The target is COX assembly mitochondrial protein: MVGQQELNSTLKEKSQGPLGLGDPDDKRLRRVEIDVMIPKKMREKARKEKCNLEVEDFNQCCLKNGVSMVYKCRTENEKMRSCLTKWYYDEDFKNECRHEYLEERSFYRKTGIGVKQKLKM

The starting design is a 91-residue minibinder: QLNLLGSGSFIELLFVEVLFENLAKVWQKASREERMLIIKDLFKIEEFSREEQERFLRELENAKEDSAFVEAFSEENRKEFIRLVKEIINE

Predicted complex (target, then binder):
């Protein structure tokens, strides 16, 4: 009886982490993290860091052409789409994004400071 | 049936976030006729089969809060977009 309560308490403390936000050292991923959050990070990182020139070319073409962008910016759109697709299916890039996600989650679980708050600052 | 958009979702495509962000800016200032041009020429929905057109409309109407469409377009602009899609489909 006592051993069961102590075991349950220890497992609860480990699973809650130092701030009750989760174990900062856990490397396991939930289904939503695998299927939604990491893919979203990949798209955001590819857009900003891998394909930034292609994205900016498309943005400038749209700004210049207004409604005419639908036929005048097809080349820029195709270049941007091709670049983003390439990186989204790159396994080394996916692993980099997964690692970065886990580091950010660990930091959040240790400090309570979220990535969205950090990015907005 | 041709899977033009990867996962089979017209509005959940990998690359549409940047496209919809720019499109929303253009849409905000566009006339009704210009909005019709955008839908017809960019999405080419007149080239869709009837089944594909109906699926496209359902995806717009059921778009999730985190979709590029909902994130980029105001509720008012989304309603108008959907209304114009319905007009094109019913022509």
């Amino acid at each position: 009886m006592v051993g069961q309560q102590e075991l349950n308490s220890t497992l609860k403390e480990k699973s809650q982490g130092p701030l009750g936000l989760g174990d900062p050292d856990d490397k396991r991923l939930r289904r939503v993290e695998i299927d939604v959050m990491i893919p979203k990070k990949m798209r955001e990182k590819a857009r900003k860091e891998k394909c930034n020139l292609e994205v900016e070319d498309f943005n400038q073409c749209c700004l210049k052409n207004g409604v005419s962008m639908v036929y005048k910016c097809r080349t820029e759109n195709e270049k941007m789409r091709s670049c983003l697709t390439k990186w989204y299916y790159d396994e080394d890039f996916k692993n980099e994004c997964r690692h970065e996600y886990l580091e950010e989650r660990s930091f959040y679980r240790k400090t309570g400071i979220g990535v969205k708050q950090k990015l907005k600052m | 049936q041709l899977n033009l958009l990867g996962s089979g979702s017209f509005i959940e495509l990998l690359f549409v976030e940047v496209l919809f962000e720019n499109l929303a800016k253009v849409w905000q200032k566009a006339s009704r006729e210009e909005r019709m041009l955008i839908i017809k020429d960019l999405f080419k929905i007149e080239e869709f089969s009837r089944e594909e057109q109906e699926r496209f409309l359902r995806e717009l109407e059921n778009a999730k809060e985190d979709s590029a469409f909902v994130e980029a377009f105001s509720e008012e602009n989304r309603k108008e977009f959907i209304r114009l899609v319905k007009e094109i489909i019913n022509e």

The binder's first helix sets Val18 against target Arg47, Val55, Phe58 and Met80. Leu19 and Asn22 also meet target Phe58, and Asn22 hydrogen-bonds to target Asn59. Glu17 and Glu21 form salt bridges with target Arg43 and Arg47, respectively. From the second helix, Glu34, Ile38 and Leu42 cover the patch formed by target Val67 and Val70.

All structures and outcomes here come from computation, not experiment. Residues belong to the binder unless assigned to the target.

## Variant 1

What is the predicted consequence of Leu14→Asp/Glu34→Tyr/Ile38→Trp for target engagement?

Result: Probably much weaker engagement. Originally Leu14 rests on target Tyr88, and Glu34 and Ile38 on target Val67. The variant cannot be placed reliably. The new rings may crowd the valine patch, but no mutation can be blamed individually.

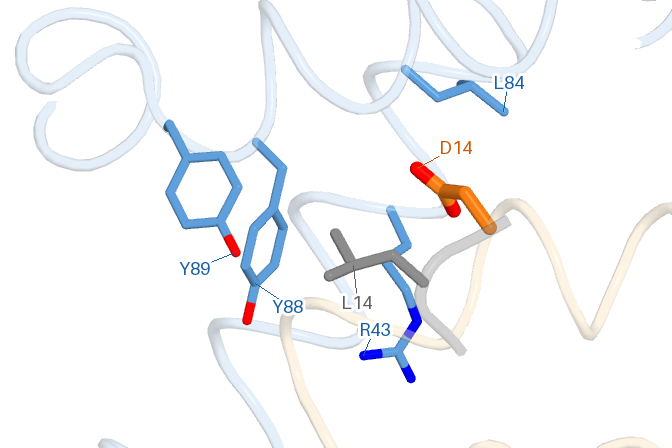
Leu14→Asp is overlaid on the earlier pose near target Arg43 and Tyr88, with the old side chain gray, the new orange and target residues blue. The close-ups each come from a single predicted structure, whose polar contacts are dashed; only those that persist from model to model count as bonds in the text.

## Variant 2

Does Phe15→Leu strengthen predicted binding?

Result: No, predicted binding gets much weaker. Phe15 lies against target Leu84 and Thr85, whereas leucine meets target Met80, Arg81 and Leu84. The binder shifts, bringing Phe10 onto the target and taking Asn22 off target Phe58. That rearrangement may matter more than the missing ring.

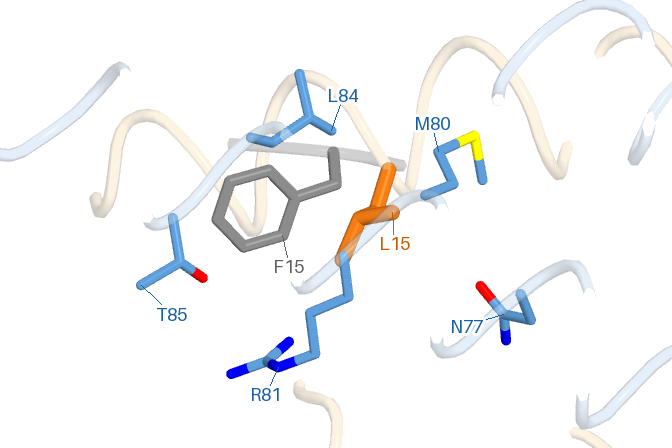
Phe15→Leu is shown with target Met80, Arg81, Leu84 and Thr85.

## Variant 3

Is Phe15→Ser/Val26→Ala/Glu34→Gln expected to lose affinity?

Result: Yes, a loss is predicted. Position 15 trades target Leu84 and Thr85 for Arg81. Ala26 and Gln34 both keep target Val67, but Ala26 loses target Gly66, and Asn22 leaves target Phe58. Reduced packing is a plausible cause, though the mutations' effects cannot be separated.

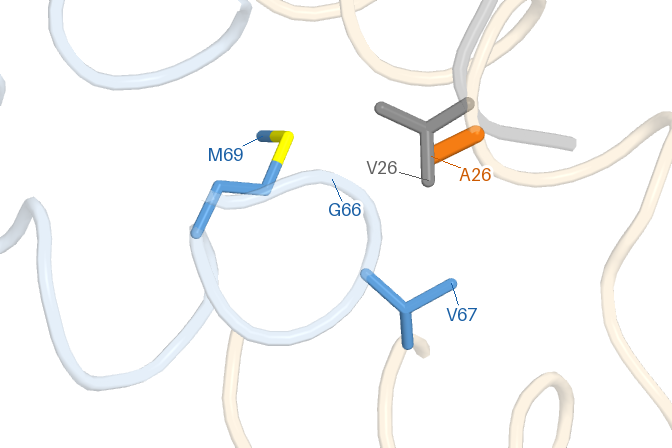
Val26→Ala is shown with target Gly66, Val67 and Met69.

## Variant 4

Is Phe15→Trp/Val18→Tyr/Glu34→Trp predicted to bind worse than the working design?

Result: Yes, it is modelled as far worse. No dependable bound arrangement emerges. All three side chains grow, and tyrosine may not fit the space Val18 occupies between target Val55, Phe58 and Met80, though either tryptophan could also interfere.

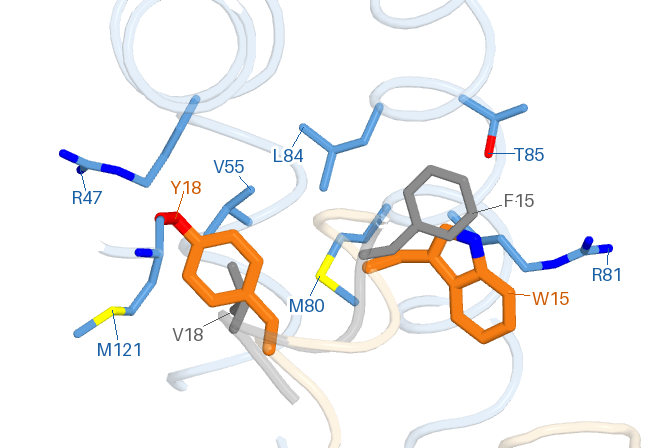
Val18→Tyr/Phe15→Trp is shown with target Arg47, Val55, Met80 and Leu84.

## Variant 5

How is Val26→Leu likely to affect target engagement?

Result: Weaker engagement is predicted. Valine fits against target Gly66 and Val67; leucine keeps the glycine but exchanges the valine for target Met69. The binder moves and Asn22 loses target Phe58, suggesting little room for a longer side chain here.

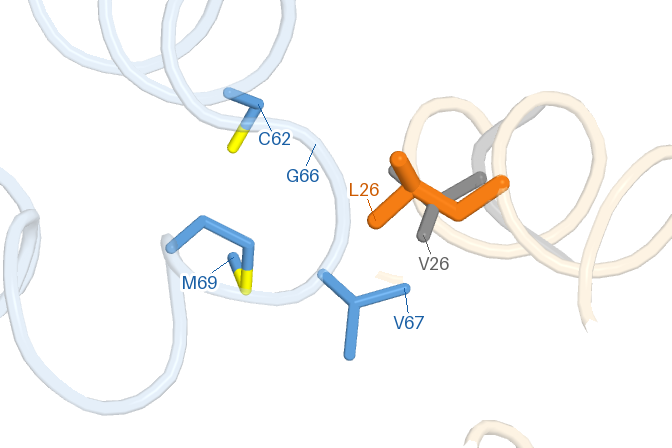
Val26→Leu is shown with target Gly66, Val67 and Met69.

## Variant 6

Does Ile38→Lys strengthen modelled binding?

Result: No, modelled binding weakens sharply. Isoleucine covers target Val67 and Val70, while lysine meets target Met69 in a shifted pose that also pulls Val26 away. A new salt bridge from Lys44 to target Glu78 does not compensate. The nonpolar valine patch probably accommodates a charge poorly.

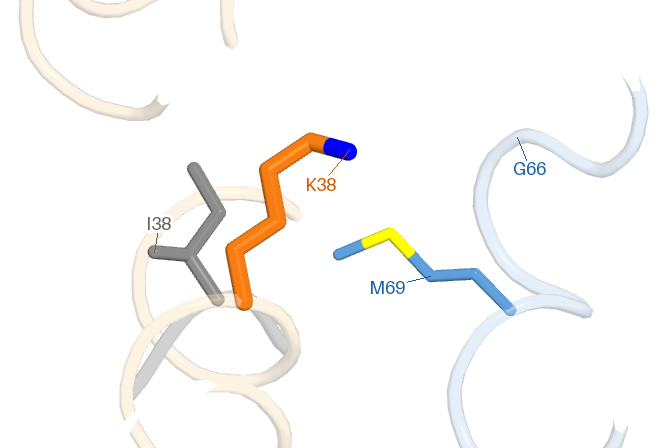
Ile38→Lys is shown near target Gly66 and Met69, with the old binder overlaid on the new pose.

## Variant 7

Does Leu19→Trp/Glu21→Gln/Ala30→Trp lose predicted affinity?

Result: Yes, the predicted loss is large. Trp19 keeps target Phe58 and adds a hydrogen bond to target Asn77, and Trp30 presses on target Val67, which alanine only grazes. However, neutral Gln21 gives up the salt bridge to target Arg47, and the binder shifts, costing Val18, Asn22 and Val26 some packing. Both bulk and lost charge could contribute.

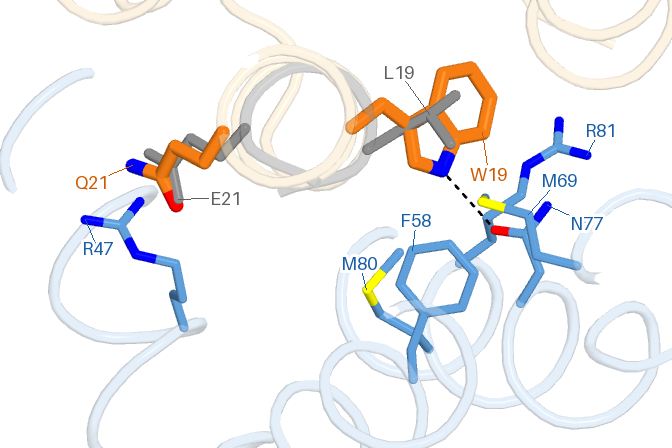
Leu19→Trp/Glu21→Gln is shown with target Arg47, Phe58 and Asn77.

## Variant 8

What is the predicted consequence of Leu14→Glu for target engagement?

Result: Probably stronger engagement. Leucine rests on target Tyr88, whereas glutamate makes no lasting contact, so direct contacts do not explain the gain. An acidic side chain may be comfortable in solvent near target Arg43. This variant replaces the start as the working design.

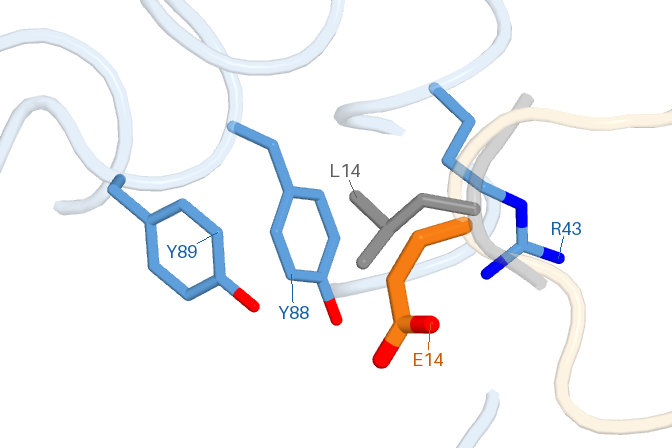
Leu14→Glu is shown with target Arg43, Tyr88 and Tyr89.

## Variant 9

Is Leu13→Glu expected to strengthen binding?

Result: No, predicted binding gets weaker. This loop leucine only brushes target Arg43, and glutamate finds no stable partner. The contacts say little about the loss, but a nearby arginine evidently does not guarantee a salt bridge.

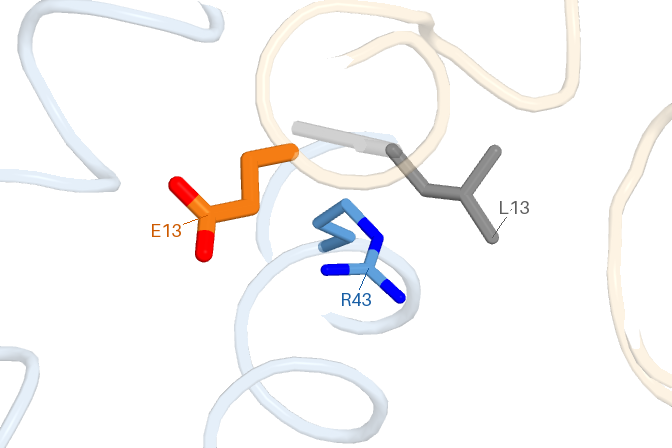
Leu13→Glu is shown with target Arg43.

## Variant 10

Does Ile45→Val lose computed affinity?

Result: No, computed affinity is essentially preserved. Neither side chain holds a contact with the target from this second-helix position, so trimming one carbon plausibly matters little. The working design keeps Ile45.

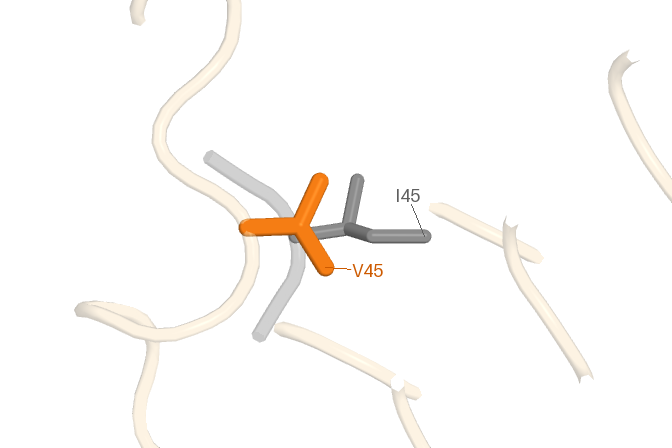
Ile45→Val is shown with no target residue close enough to draw.

## Variant 11

Is Leu2→Pro/Phe15→Ser/Asp41→Gly predicted to bind worse than the working design?

Result: No, it is predicted to bind better. Position 2 has no lasting contact either way. Phe15, which in the working design lies on target Leu84, Thr85, Tyr88 and Tyr89, becomes a serine that just grazes target Arg81. Gly41 skims target Val70, as aspartate does, and also target Tyr71.

Meanwhile Ile45 settles onto target Val70, Tyr71 and Arg74, and Lys44 escapes the like charge of that arginine. Removing the aspartate side chain may let the second helix seat better, but no mutation is isolated. All three join Glu14 in the working design.

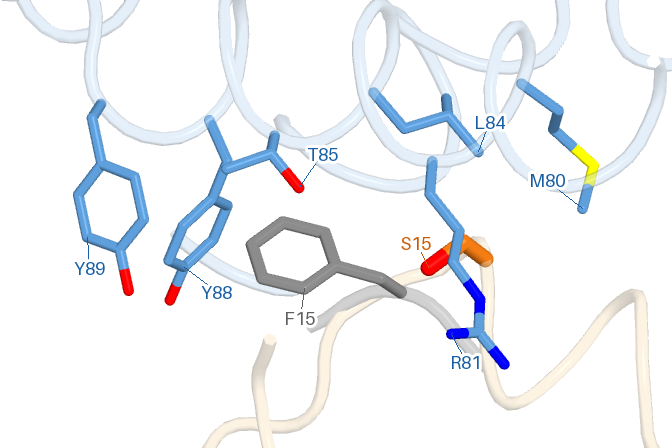
Phe15→Ser is shown with target Arg81, Leu84, Thr85 and Tyr88.

## Variant 12

How is Glu14→Phe/Ser15→Phe/Gly41→Ser likely to affect target engagement?

Result: Much weaker engagement is predicted. Glancing contacts become substantial: Phe14 meets target Met42, Arg43, Ala46 and Leu84, Phe15 meets target Arg81 and Leu84, and Ser41 meets target Val70. Yet the binder shifts and Ile45 loses its packing. The added contacts may come at the expense of overall fit.

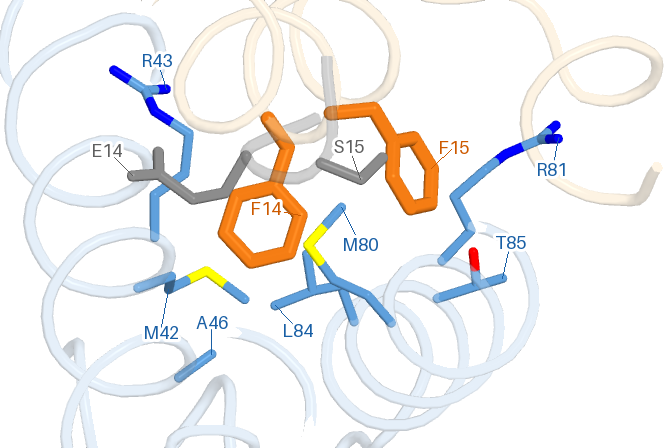
Glu14→Phe/Ser15→Phe is shown with target Met42, Arg43, Arg81 and Leu84.

## Variant 13

Does Asn3→Ser strengthen predicted binding?

Result: No, predicted binding gets far weaker. Neither loop residue engages the target steadily, so the effect appears indirect. Leu23 leaves target Met69, Ile45 leaves target Val70 and Tyr71, and Lys44 again approaches target Arg74. These changes may outweigh new contacts from Ile38 and the Gly41 backbone.

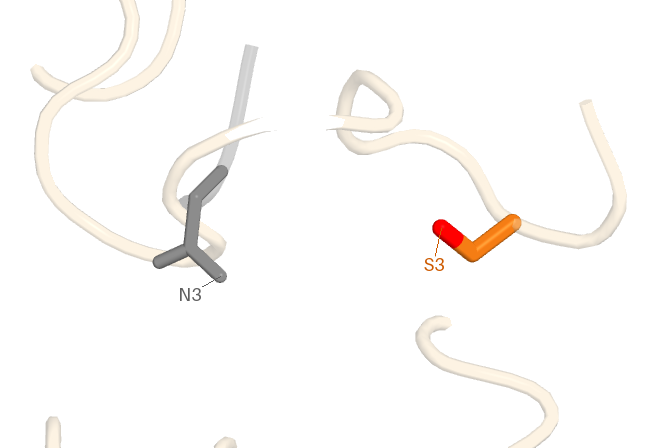
Asn3→Ser is shown with the old binder overlaid on the new pose and no target residue within drawing range.

## Variant 14

Is Phe10→Lys expected to lose affinity?

Result: Yes, predicted affinity falls. This loop position has no persistent target contact before or after. Ile45 slips off target Val70, but the contacts do not reveal why.

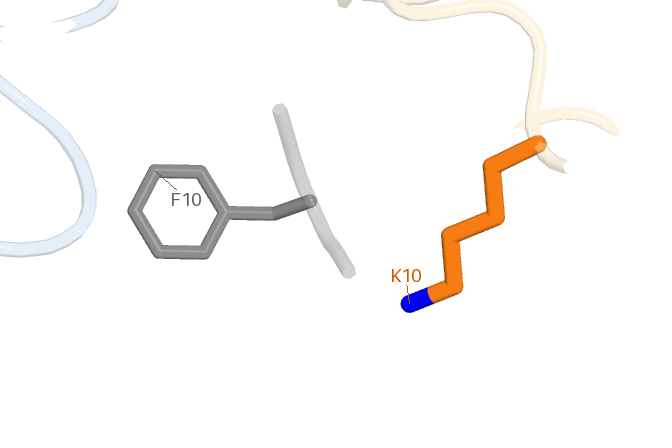
Phe10→Lys is shown with the old binder overlaid on the new pose and no target residue nearby.

## Variant 15

Is Glu21→Arg predicted to bind worse than the working design?

Result: Yes, it is modelled as worse. Reversing the charge removes the salt bridge to target Arg47, and Arg21 finds no replacement. The binder shifts, and Val18 also loses target Arg47. The charge pair probably helps hold the first helix in place.

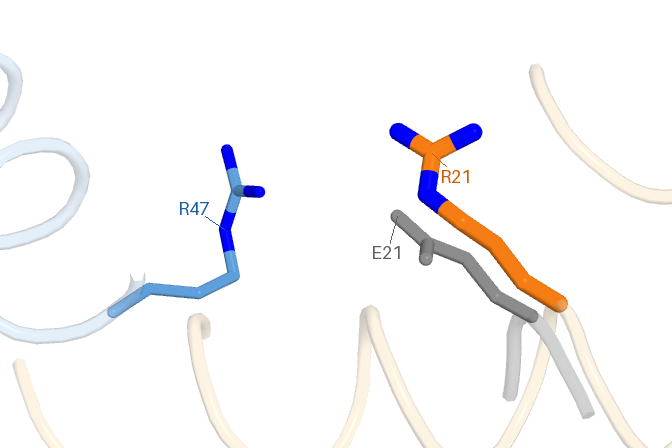
Glu21→Arg is shown with target Arg47.

## Variant 16

What is the predicted consequence of Val18→Gln/Ile38→Arg/Glu47→Trp for target engagement?

Result: Probably far weaker engagement. The variant has no trustworthy placement. Polar groups replace Val18, which faces target Phe58 and Met80, and Ile38, which faces target Val67; burying them is likely costly. The tryptophan could contribute too, although binder Glu47 only brushes target Arg74.

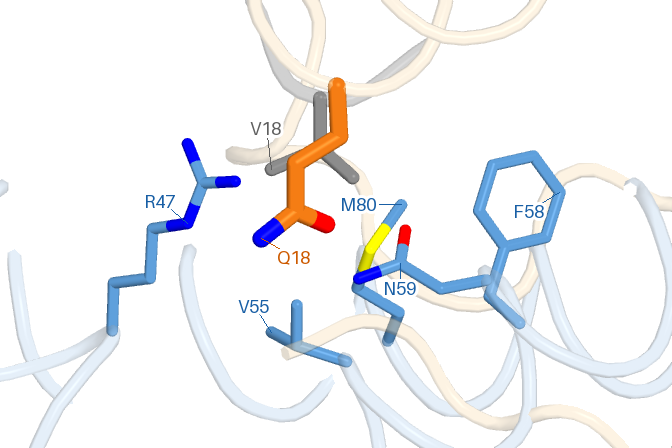
Val18→Gln is overlaid on the earlier pose among target Arg47, Val55, Phe58 and Met80.

## Variant 17

Does Ile45→Ser strengthen modelled binding?

Result: No, modelled binding stays about the same. Serine gives up the packing on target Val70, Tyr71 and Arg74, and Lys44 nears that arginine. A new hydrogen bond from the Gly41 backbone to target Arg74 may compensate. The working design retains isoleucine.

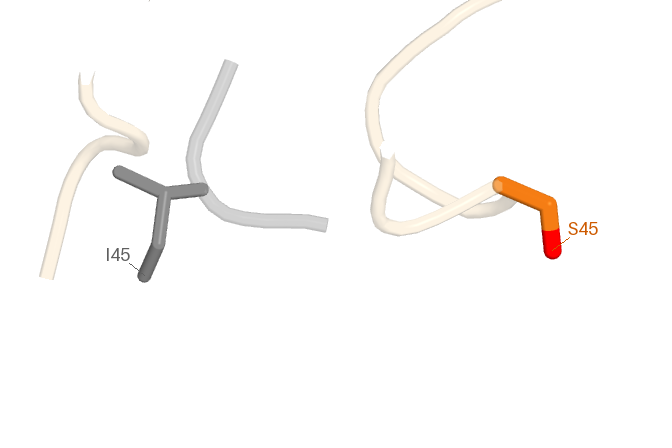
Ile45→Ser is shown with the old binder overlaid on the new pose and no target residue close enough to draw.

## Variant 18

Does Ala30→Trp lose predicted affinity?

Result: Yes, predicted affinity drops steeply. The loop alanine lightly touches target Val67, and with tryptophan the complex cannot be modelled with confidence. The large ring probably disturbs seating here, consistent with the shifted pose of variant 7.

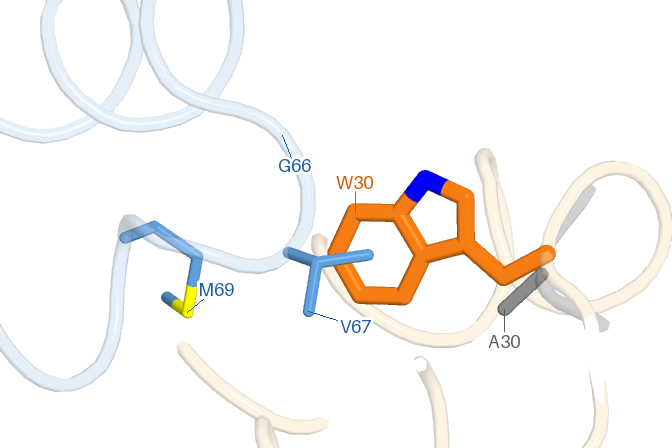
Ala30→Trp is overlaid on the earlier pose near target Gly66, Val67 and Met69.

## Variant 19

Is Glu14→Pro/Val26→Ala/Lys44→Ile predicted to bind worse than the working design?

Result: No, it is computed to be roughly equivalent. Where Glu14 only grazes target Arg43, proline nestles against target Arg43, Leu84 and Tyr88. Ala26 loosens the contact with target Gly66 and Val67. Ile44, replacing an unengaged lysine, skims target Tyr71, which Ile45 loses. Gains and losses may cancel, and the mutations are not kept.

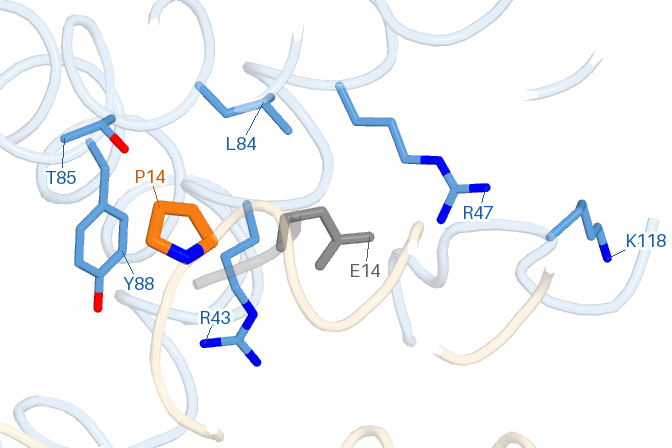
Glu14→Pro is shown with target Arg43, Leu84 and Tyr88.

## The final design

The best design is variant 11, which carries Leu2→Pro/Leu14→Glu/Phe15→Ser/Asp41→Gly and is predicted to bind far better than the start, with a confidently modelled interface: QPNLLGSGSFIELESVEVLFENLAKVWQKASREERMLIIKGLFKIEEFSREEQERFLRELENAKEDSAFVEAFSEENRKEFIRLVKEIINE

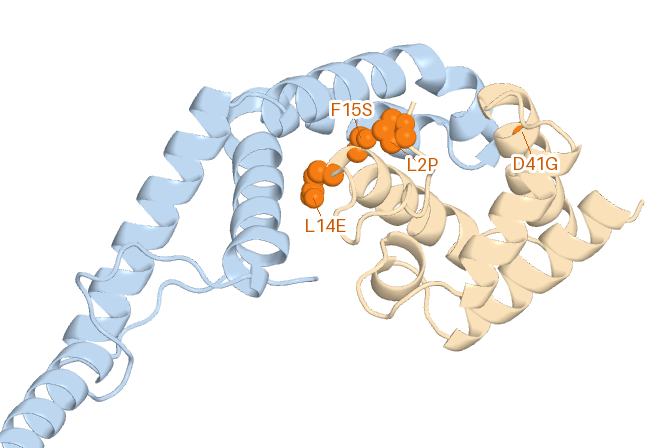
The final complex shows the target in pale blue and the binder in pale orange, with side chains that differ from the start as orange spheres.

The predictions favor compact nonpolar side chains at the heart of the interface: Val18 against target Val55, Phe58 and Met80, Val26 against target Gly66 and Val67, and Ile38 against target Val67. They also favor an acid at position 21 to pair with target Arg47. Other contacts are present but not tested individually: Asn22 hydrogen-bonds to target Asn59, Leu23 covers target Met69, Glu34 leans on target Val67, and Glu46 pairs with target Arg81. Ile45 adds packing, although serine does about as well, and positions 14 and 15 need not be large or hydrophobic.

The predictions disfavor positive charge at 21 or 38, extra bulk at 26 or 30 and, judging only from combined mutations, a large or polar residue at 18. They also favor keeping the loop residues Asn3, Phe10 and Leu13, even though these make little direct contact with the target.